Student: A tyrosine on a strand offers both its ring and its backbone at this site on a SPOR domain-containing protein from Flavobacteriales. How does the starting nanobody meet it?

Target: MRFFIITFLFSISYSFCQKTEGILKIDQDSLVSKIIELKIKINEEVYASQFYSIQLYYGSYETAKIIESDTKKRFPDESVRLTFETPNYKVQIGPYRGFKKTNDLLKSLKKIYPSAFLIEPKNNL

Starting nanobody: QVQLQESGGGLVQAGGSLRLSCAASGSISSIWLMGWYRQAPGKEREFVAGILRAGGTFYADSVKGRFTISRDNDTVYLQMNSLKPEDTAVYYCAAVVPSPRLPGSGIEYWGQGTQVTVSS

In silico complex, binder last:
């Protein structure tokens, strides 16, 4: 019975000598964090280079005209357009370079035109 | 859903005044644009005046300086002054809410209309 206790204590001591496995686990967690940080930075650069527009409205002609007129009055230096897209009319503002700048503008525009949403331009021509 | 109830129409002599009211009920917190349209017999419906929740008023050229749109909570008013026989029409209240089904789209709700008749 005394020999089994000594053998059991040796096994516990052997487990404590494996600190190296804990260090490797910590290093793997740090590497995962660095990979996640790098992905975030790459995504930020891609979004900064893209062009975006904001659609203010899609619906009846009379409402679309009101929104086009209001938006041109509020933002006289911005590119505002009204176009027909079957069966309705759409009002758009833009394009703008970069997601963050455009999304900040969208937040302001939604206070006036709650239907407003972000459009990625399909192409860069 | 949104329900609109117009009131204040009637018969008035030329040069007179009327005040139309439109009370909105139902899912009214999402209404961001309200306005008035009119339709004379045998003619197309035309825009009269509109008001944004965010502020800003809009008028057809034919009514500028004579009509004033205003809003008090969920009720929209159209003060019509210096009325002319050509203002004779059925006046409709309209409200616009965002569409939950189509991003960027609006849903338009309409009242039943109120008759305005301006006699010579």
């Amino acid at each position: 019975m005394r020999f089994f206790i000594i053998t059991f204590l040796f096994s516990i001591s052997y487990s404590f000598c494996q600190k190296t496995e804990g260090i490797l686990k910590i290093d793997q967690d740090s590497l995962v964090s660095k990979i996640i940080e790098l992905k975030i930075k790459i995504n930020e650069e891609v979004y900064a280079s893209q062009f975006y527009s904001i659609q203010l409205y899609y619906g009846s002609y009379e409402t679309a005209k009101i929104i086009e007129s209001d938006t041109k009055k509020r933002f006289p230096d911005e590119s505002v357009r009204l176009t027909f897209e079957t069966p309705n009319y759409k009002v758009q503002i833009g394009p703008y370079r970069g997601f963050k700048k455009t999304n900040d503008l969208l937040k302001s525009l939604k206070k006036i035109y709650p239907s407003a949403f972000l459009i990625e331009p399909k192409n860069n021509l | 859903q949104v329900q609109l109830q117009e009131s204040g129409g009637g018969l008035v002599q030329a040069g007179g005044s009327l005040r139309l009211s439109c009370a909105a009920s139902g899912s009214i917190s999402s209404i961001w644009l309200m306005g008035w349209y009119r339709q004379a017999p045998g003619k197309e419906r035309e825009f009269v005046a509109g008001i944004l929740r965010a502020g800003g008023t809009f008028y057809a050229d034919s009514v500028k300086g004579r009509f004033t749109i205003s809003r008090d909570n969920d009720t929209v008013y159209l003060q019509m002054n210096s009325l002319k026989p050509e203002d004779t029409a059925v006046y409709y209240c309209a409200a616009v809410v965002p569409s939950p089904r189509l991003p960027g789209s609006g849903i338009e709700y309409w009242g039943q209309g109120t008759q305005v008749t301006v006699s010579s």

Tutor: All structures and binding outcomes here come from computation, not measurement. Numbering is sequential along each chain, with no antibody scheme. That tyrosine is target Y58, whose backbone hydrogen-bonds with those of G104 and G106 in the binder's CDR3 loop. Binder W32 lies against target Y57, I67 and P114, while binder L33, F47, L52 and F58 cover the target helix around I66 and D70.

Student: What happens in the first trial, L52Q with P103M?

Tutor: Computed binding goes down. Binder L52 in CDR2 rests on target D70, and binder P103 in CDR3 on target F117. The variant has no reliable placement, so its contacts are unknown, and either substitution could be responsible.

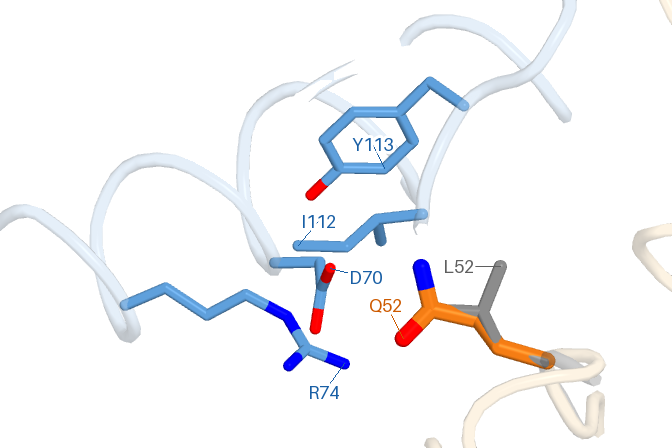
L52Q overlaid on the earlier pose, with the old side chain gray, the new one orange and target D70, R74, I112 and Y113 blue. Each close-up shows one of several predicted models, with close polar atoms joined by dashes; some don't hold up in repeat predictions, and the text doesn't count them.

Student: And V96I, in CDR3?

Tutor: It is predicted to impair binding. The valine only grazes target Y57 and T63. Perhaps there is little room for an extra carbon, but the variant's position is too uncertain to tell.

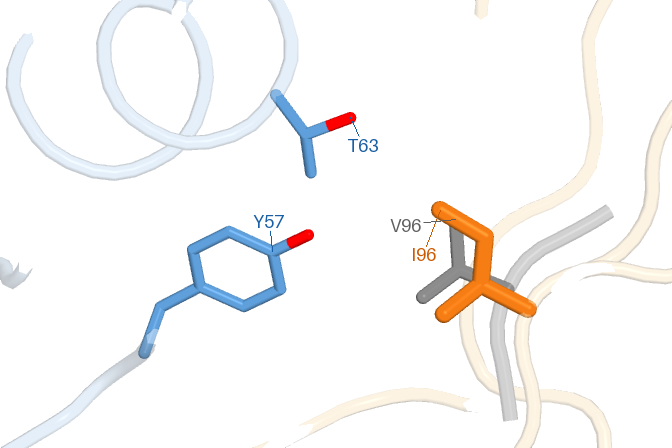
V96I beside target Y57 and T63.

Student: What about F58I with V96A?

Tutor: The pair is predicted to be damaging, so the starting design remains the current lead. Binder F58, in CDR2, lays its ring against target I66 and D70. Both substitutions remove nonpolar surface, which may loosen the fit, though no dependable complex emerges to show it.

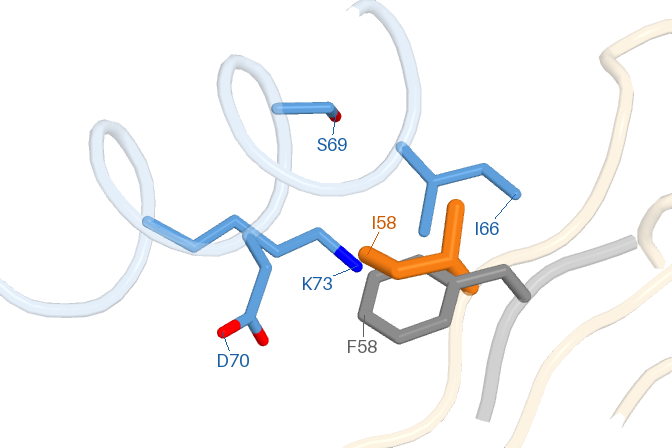
F58I with target I66, S69, D70 and K73.

Student: How do F58Y and S105A fare?

Tutor: Computed binding goes up sharply, and this becomes the current lead. Binder Y58 keeps the contacts with target I66 and D70, reaches S69 and K73, and hydrogen-bonds to D70. Binder A105 retains serine's backbone bond to target S115, although binder G104 loses its own. A hydroxyl plausibly suits this partly polar helix face, but the trial cannot apportion credit between the substitutions.

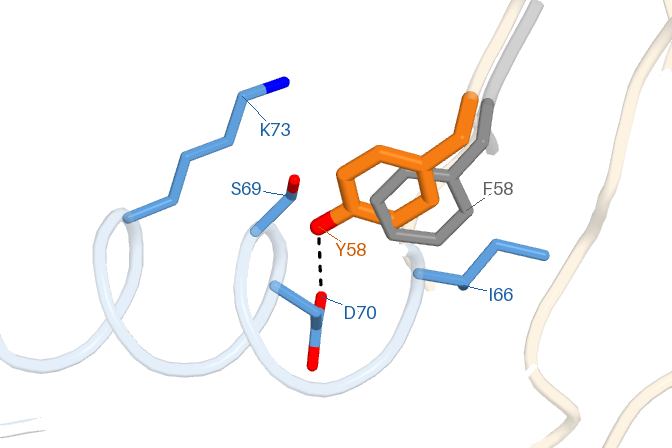
F58Y with target I66, S69, D70 and K73.

Student: What comes of G55Q with E108Y?

Tutor: They are predicted to impair binding severely. In the current lead, the G55 backbone hydrogen-bonds to target R74, and E108 to target S60 and T63. The variant cannot be placed with confidence. Glutamine may strain a turn that suits glycine, or tyrosine may be a poor replacement for a carboxylate between two hydroxyls.

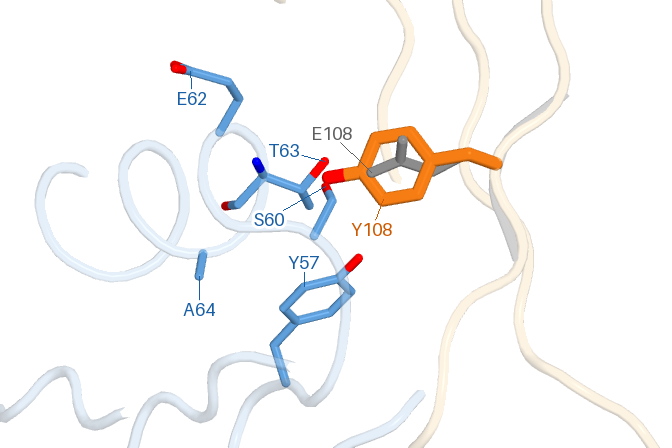
E108Y overlaid on the earlier pose, near target Y57, S60, E62 and T63.

Student: And L102R alone?

Tutor: It is predicted to be tolerated, with no clear gain, and is not kept. Arginine lies against target Y58 as leucine does, probably through its hydrocarbon stem. Binder P103 gains contact with target F117 and binder G104 regains its bond to target S115, while binder Y58 leaves target K73.

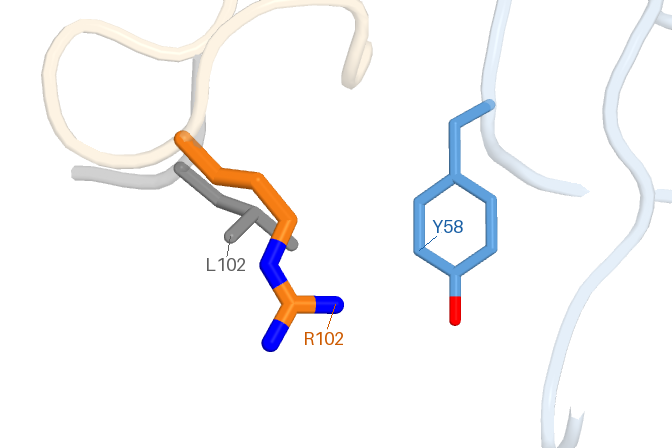
L102R beside target Y58.

Student: What do I28T and R101Y do?

Tutor: They are predicted to be advantageous, and both enter the current lead. Neither position, in CDR1 and CDR3 respectively, touches the target steadily before or after, and binder Y58 loses its contact with target K73. The contacts do not explain this gain.

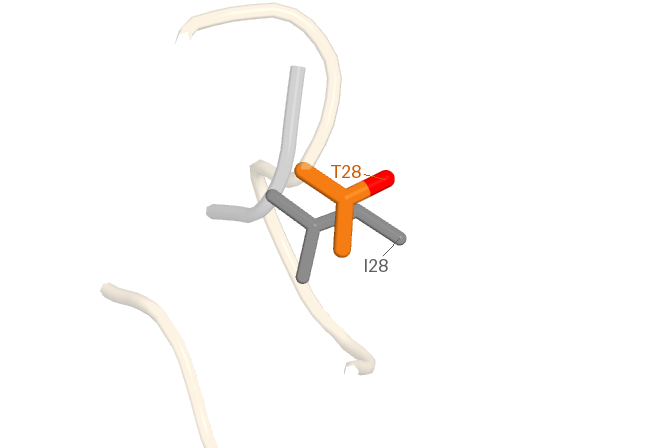
I28T, with no target residue close enough to draw.

Student: How about G56N with P103E?

Tutor: Computed binding goes down steeply. Binder G56 skims target D70, and binder P103 sits against target F117, but the variant has no trustworthy pose. Both trials replacing this proline fare worse, suggesting that its rigid, nonpolar ring matters, although neither isolates it.

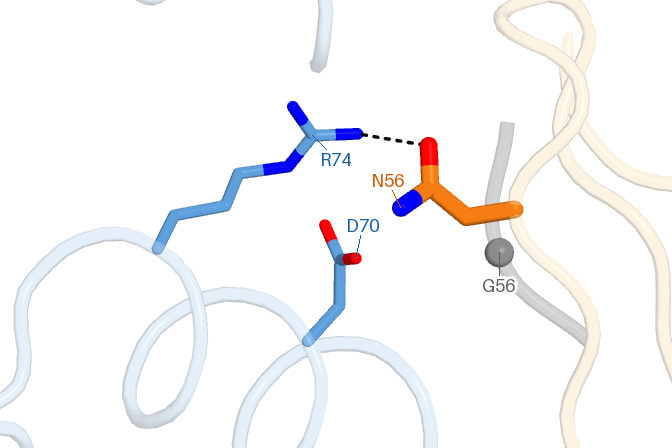
G56N near target D70 and R74.

Student: What follows from binder Y58I with L102F?

Tutor: The combination is predicted to be very damaging. Isoleucine still touches target I66 and D70, but gives up S69 and the hydrogen bond to D70. Binder F102 loses leucine's contact with target Y58. Elsewhere, binder L33 and F47 leave target T63 and E62 respectively, while binder W32 gains target Y113. Losses at both substituted positions probably contribute.

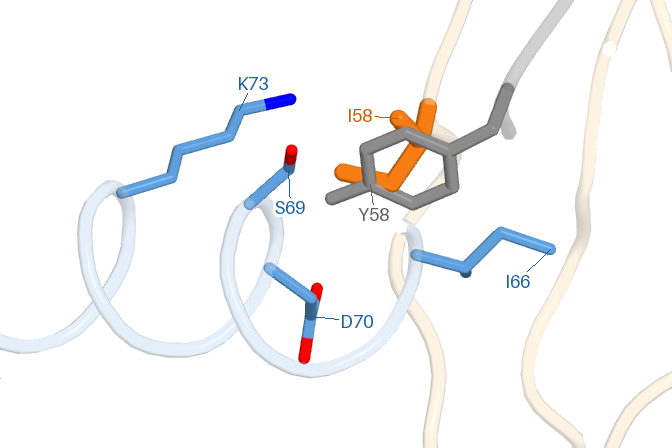
Binder Y58I with target I66, S69, D70 and K73.

Student: And A105F with G106M?

Tutor: A large drop in binding is predicted. Binder A105 bonds through its backbone to target S115, while binder G106 brushes target Y57, Y58 and S115. Bulky side chains may push this loop off the strand, though the variant's arrangement is unresolved.

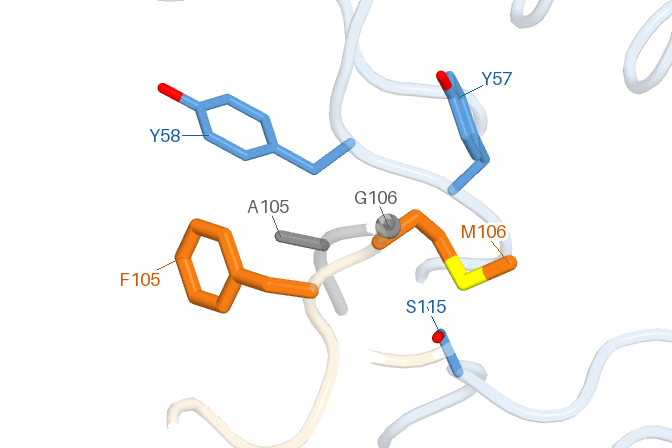
A105F and G106M near target Y57, Y58 and S115.

Student: What about W32L with A105N?

Tutor: These are predicted to impair binding greatly. Leucine removes the CDR1 aromatic surface that meets target Y57, I67 and P114, and asparagine enlarges the residue bonded to target S115. Either could disturb the fit, and no reliable pose distinguishes them.

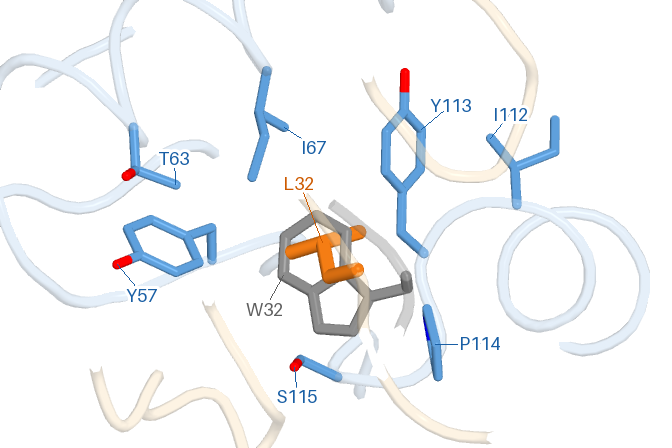
W32L among target Y57, I67, Y113 and P114.

Student: How does P98M fare?

Tutor: Computed binding goes down a long way. Methionine makes fuller contact with target P114 and S115 than proline does, and binder V96 gains target T63, but binder A105 loses its backbone bond to S115. Proline may hold CDR3 in a shape worth more than the added contact.

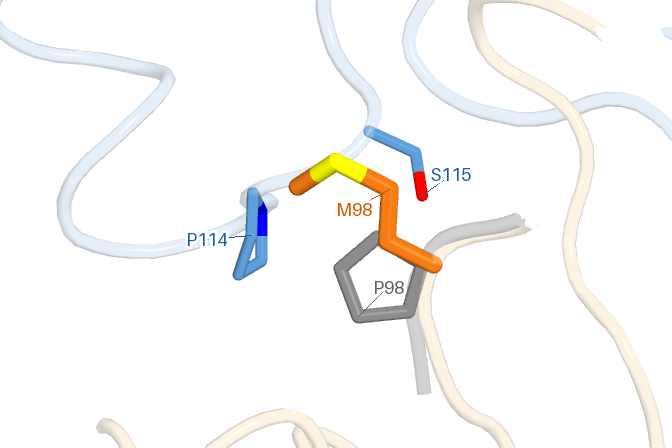
P98M beside target P114 and S115.

Student: And L33Y with G106V?

Tutor: Together they are predicted to be highly damaging. Binder Y33 keeps leucine's contact with target T63 but loses I66. Binder V106 presses on target Y57, which glycine only brushes, and the backbone bond from binder G104 to target Y58 disappears. Binder E108 trades its bond to target T63 for one to the S60 backbone, while binder Y37 bonds to T63. Added bulk may be displacing the loop.

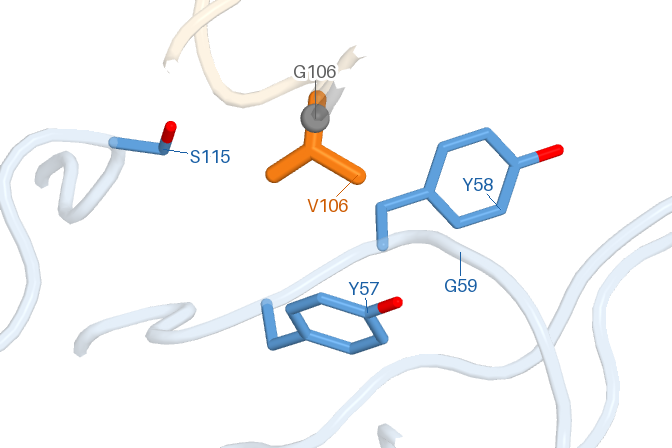
G106V with target Y57, Y58, G59 and S115.

Student: What does W32F do?

Tutor: It is predicted to improve binding and joins the current lead. Phenylalanine keeps target Y57 and P114 while giving up I67. Binder V96 now settles against target Y57 and T63, although binder L52 loses target Y113. The smaller ring may let neighboring residues seat better while preserving aromatic contact.

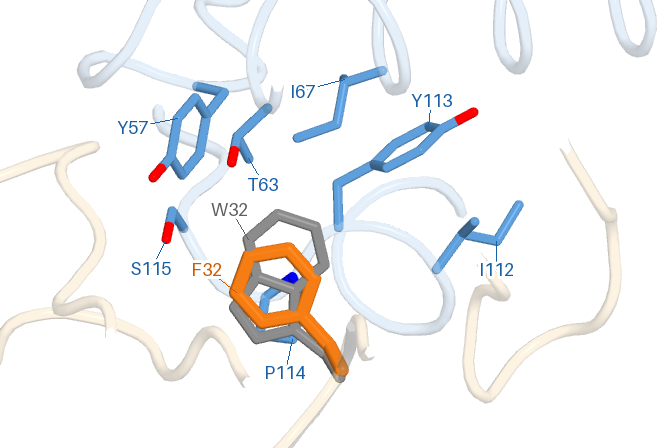
W32F among target Y57, T63, I67 and P114.

Student: What about L102R on this background?

Tutor: Computed binding is essentially unchanged, so leucine stays. Arginine preserves the contact with target Y58 and adds a salt bridge to target E85. The cost of taking water away from those charges may cancel their attraction.

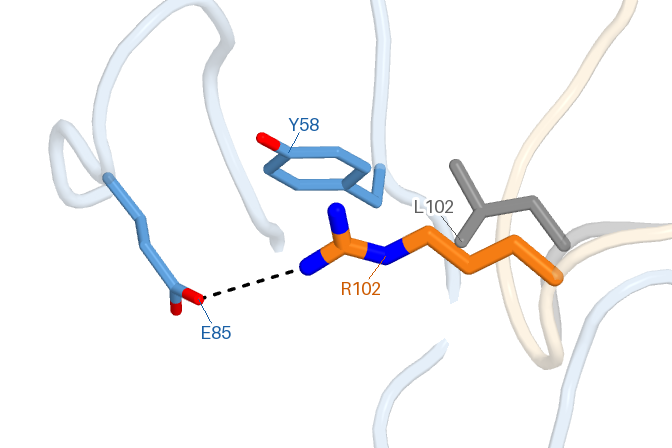
L102R with target Y58 and E85.

Student: And G55Y with G104E?

Tutor: They are predicted to be severely damaging. Both glycines hydrogen-bond through their backbones, binder G55 to target R74 and binder G104 to target Y58. Side chains could crowd these close approaches, but the variant yields no credible pose to check.

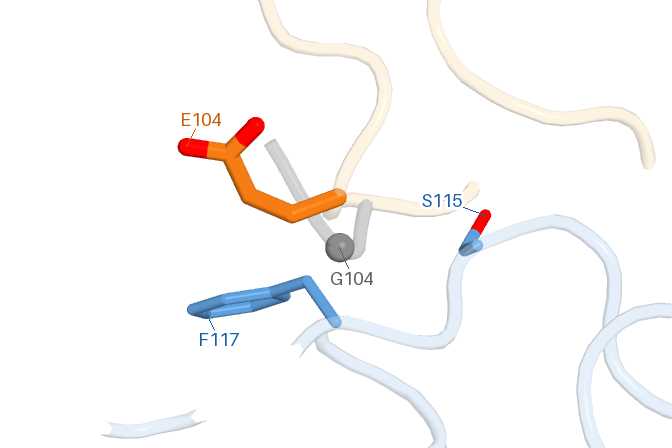
G104E near target S115 and F117.

Student: Which design comes out best overall?

Tutor: The one carrying I28T, W32F, F58Y, R101Y and S105A. Its computed binding is far better than the starting design's, and its interface is confidently predicted.

Final nanobody: QVQLQESGGGLVQAGGSLRLSCAASGSTSSIFLMGWYRQAPGKEREFVAGILRAGGTYYADSVKGRFTISRDNDTVYLQMNSLKPEDTAVYYCAAVVPSPYLPGAGIEYWGQGTQVTVSS

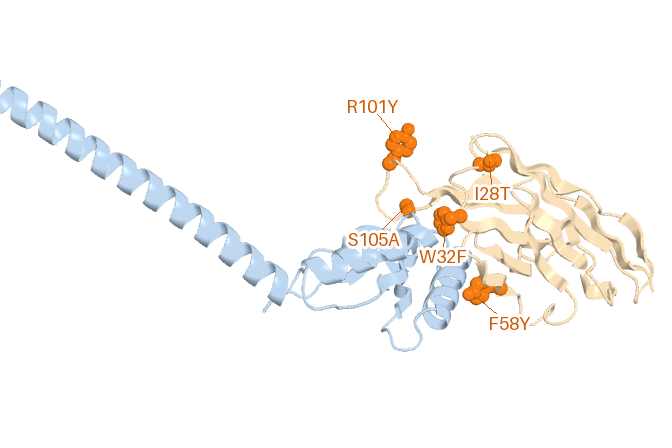
The final complex, with the target pale blue, the binder pale orange and side chains that differ from the start as orange spheres.

Student: So what does this target want from a binder?

Tutor: The predictions favor aromatic rings at two binder positions: phenylalanine at 32 against target Y57 and P114, and tyrosine at 58, covering target I66 and hydrogen-bonding to D70. Only the phenylalanine's benefit is isolated. Along the helix, the favored design also keeps nonpolar binder L33, F47 and L52, with binder E108 bonding to target S60 and T63.

In CDR3, they favor valine at 96, proline at 98 and small residues from 104 to 106, whose backbones meet target Y58 and S115. Binder position 102 accepts leucine or arginine. Paired substitutions argue, less directly, against isoleucine at 58, replacing P103, or adding bulk at binder glycines 55, 56, 104 and 106. Above all, the predictions discourage gaining side-chain contact at the expense of the loop's backbone hydrogen bonds.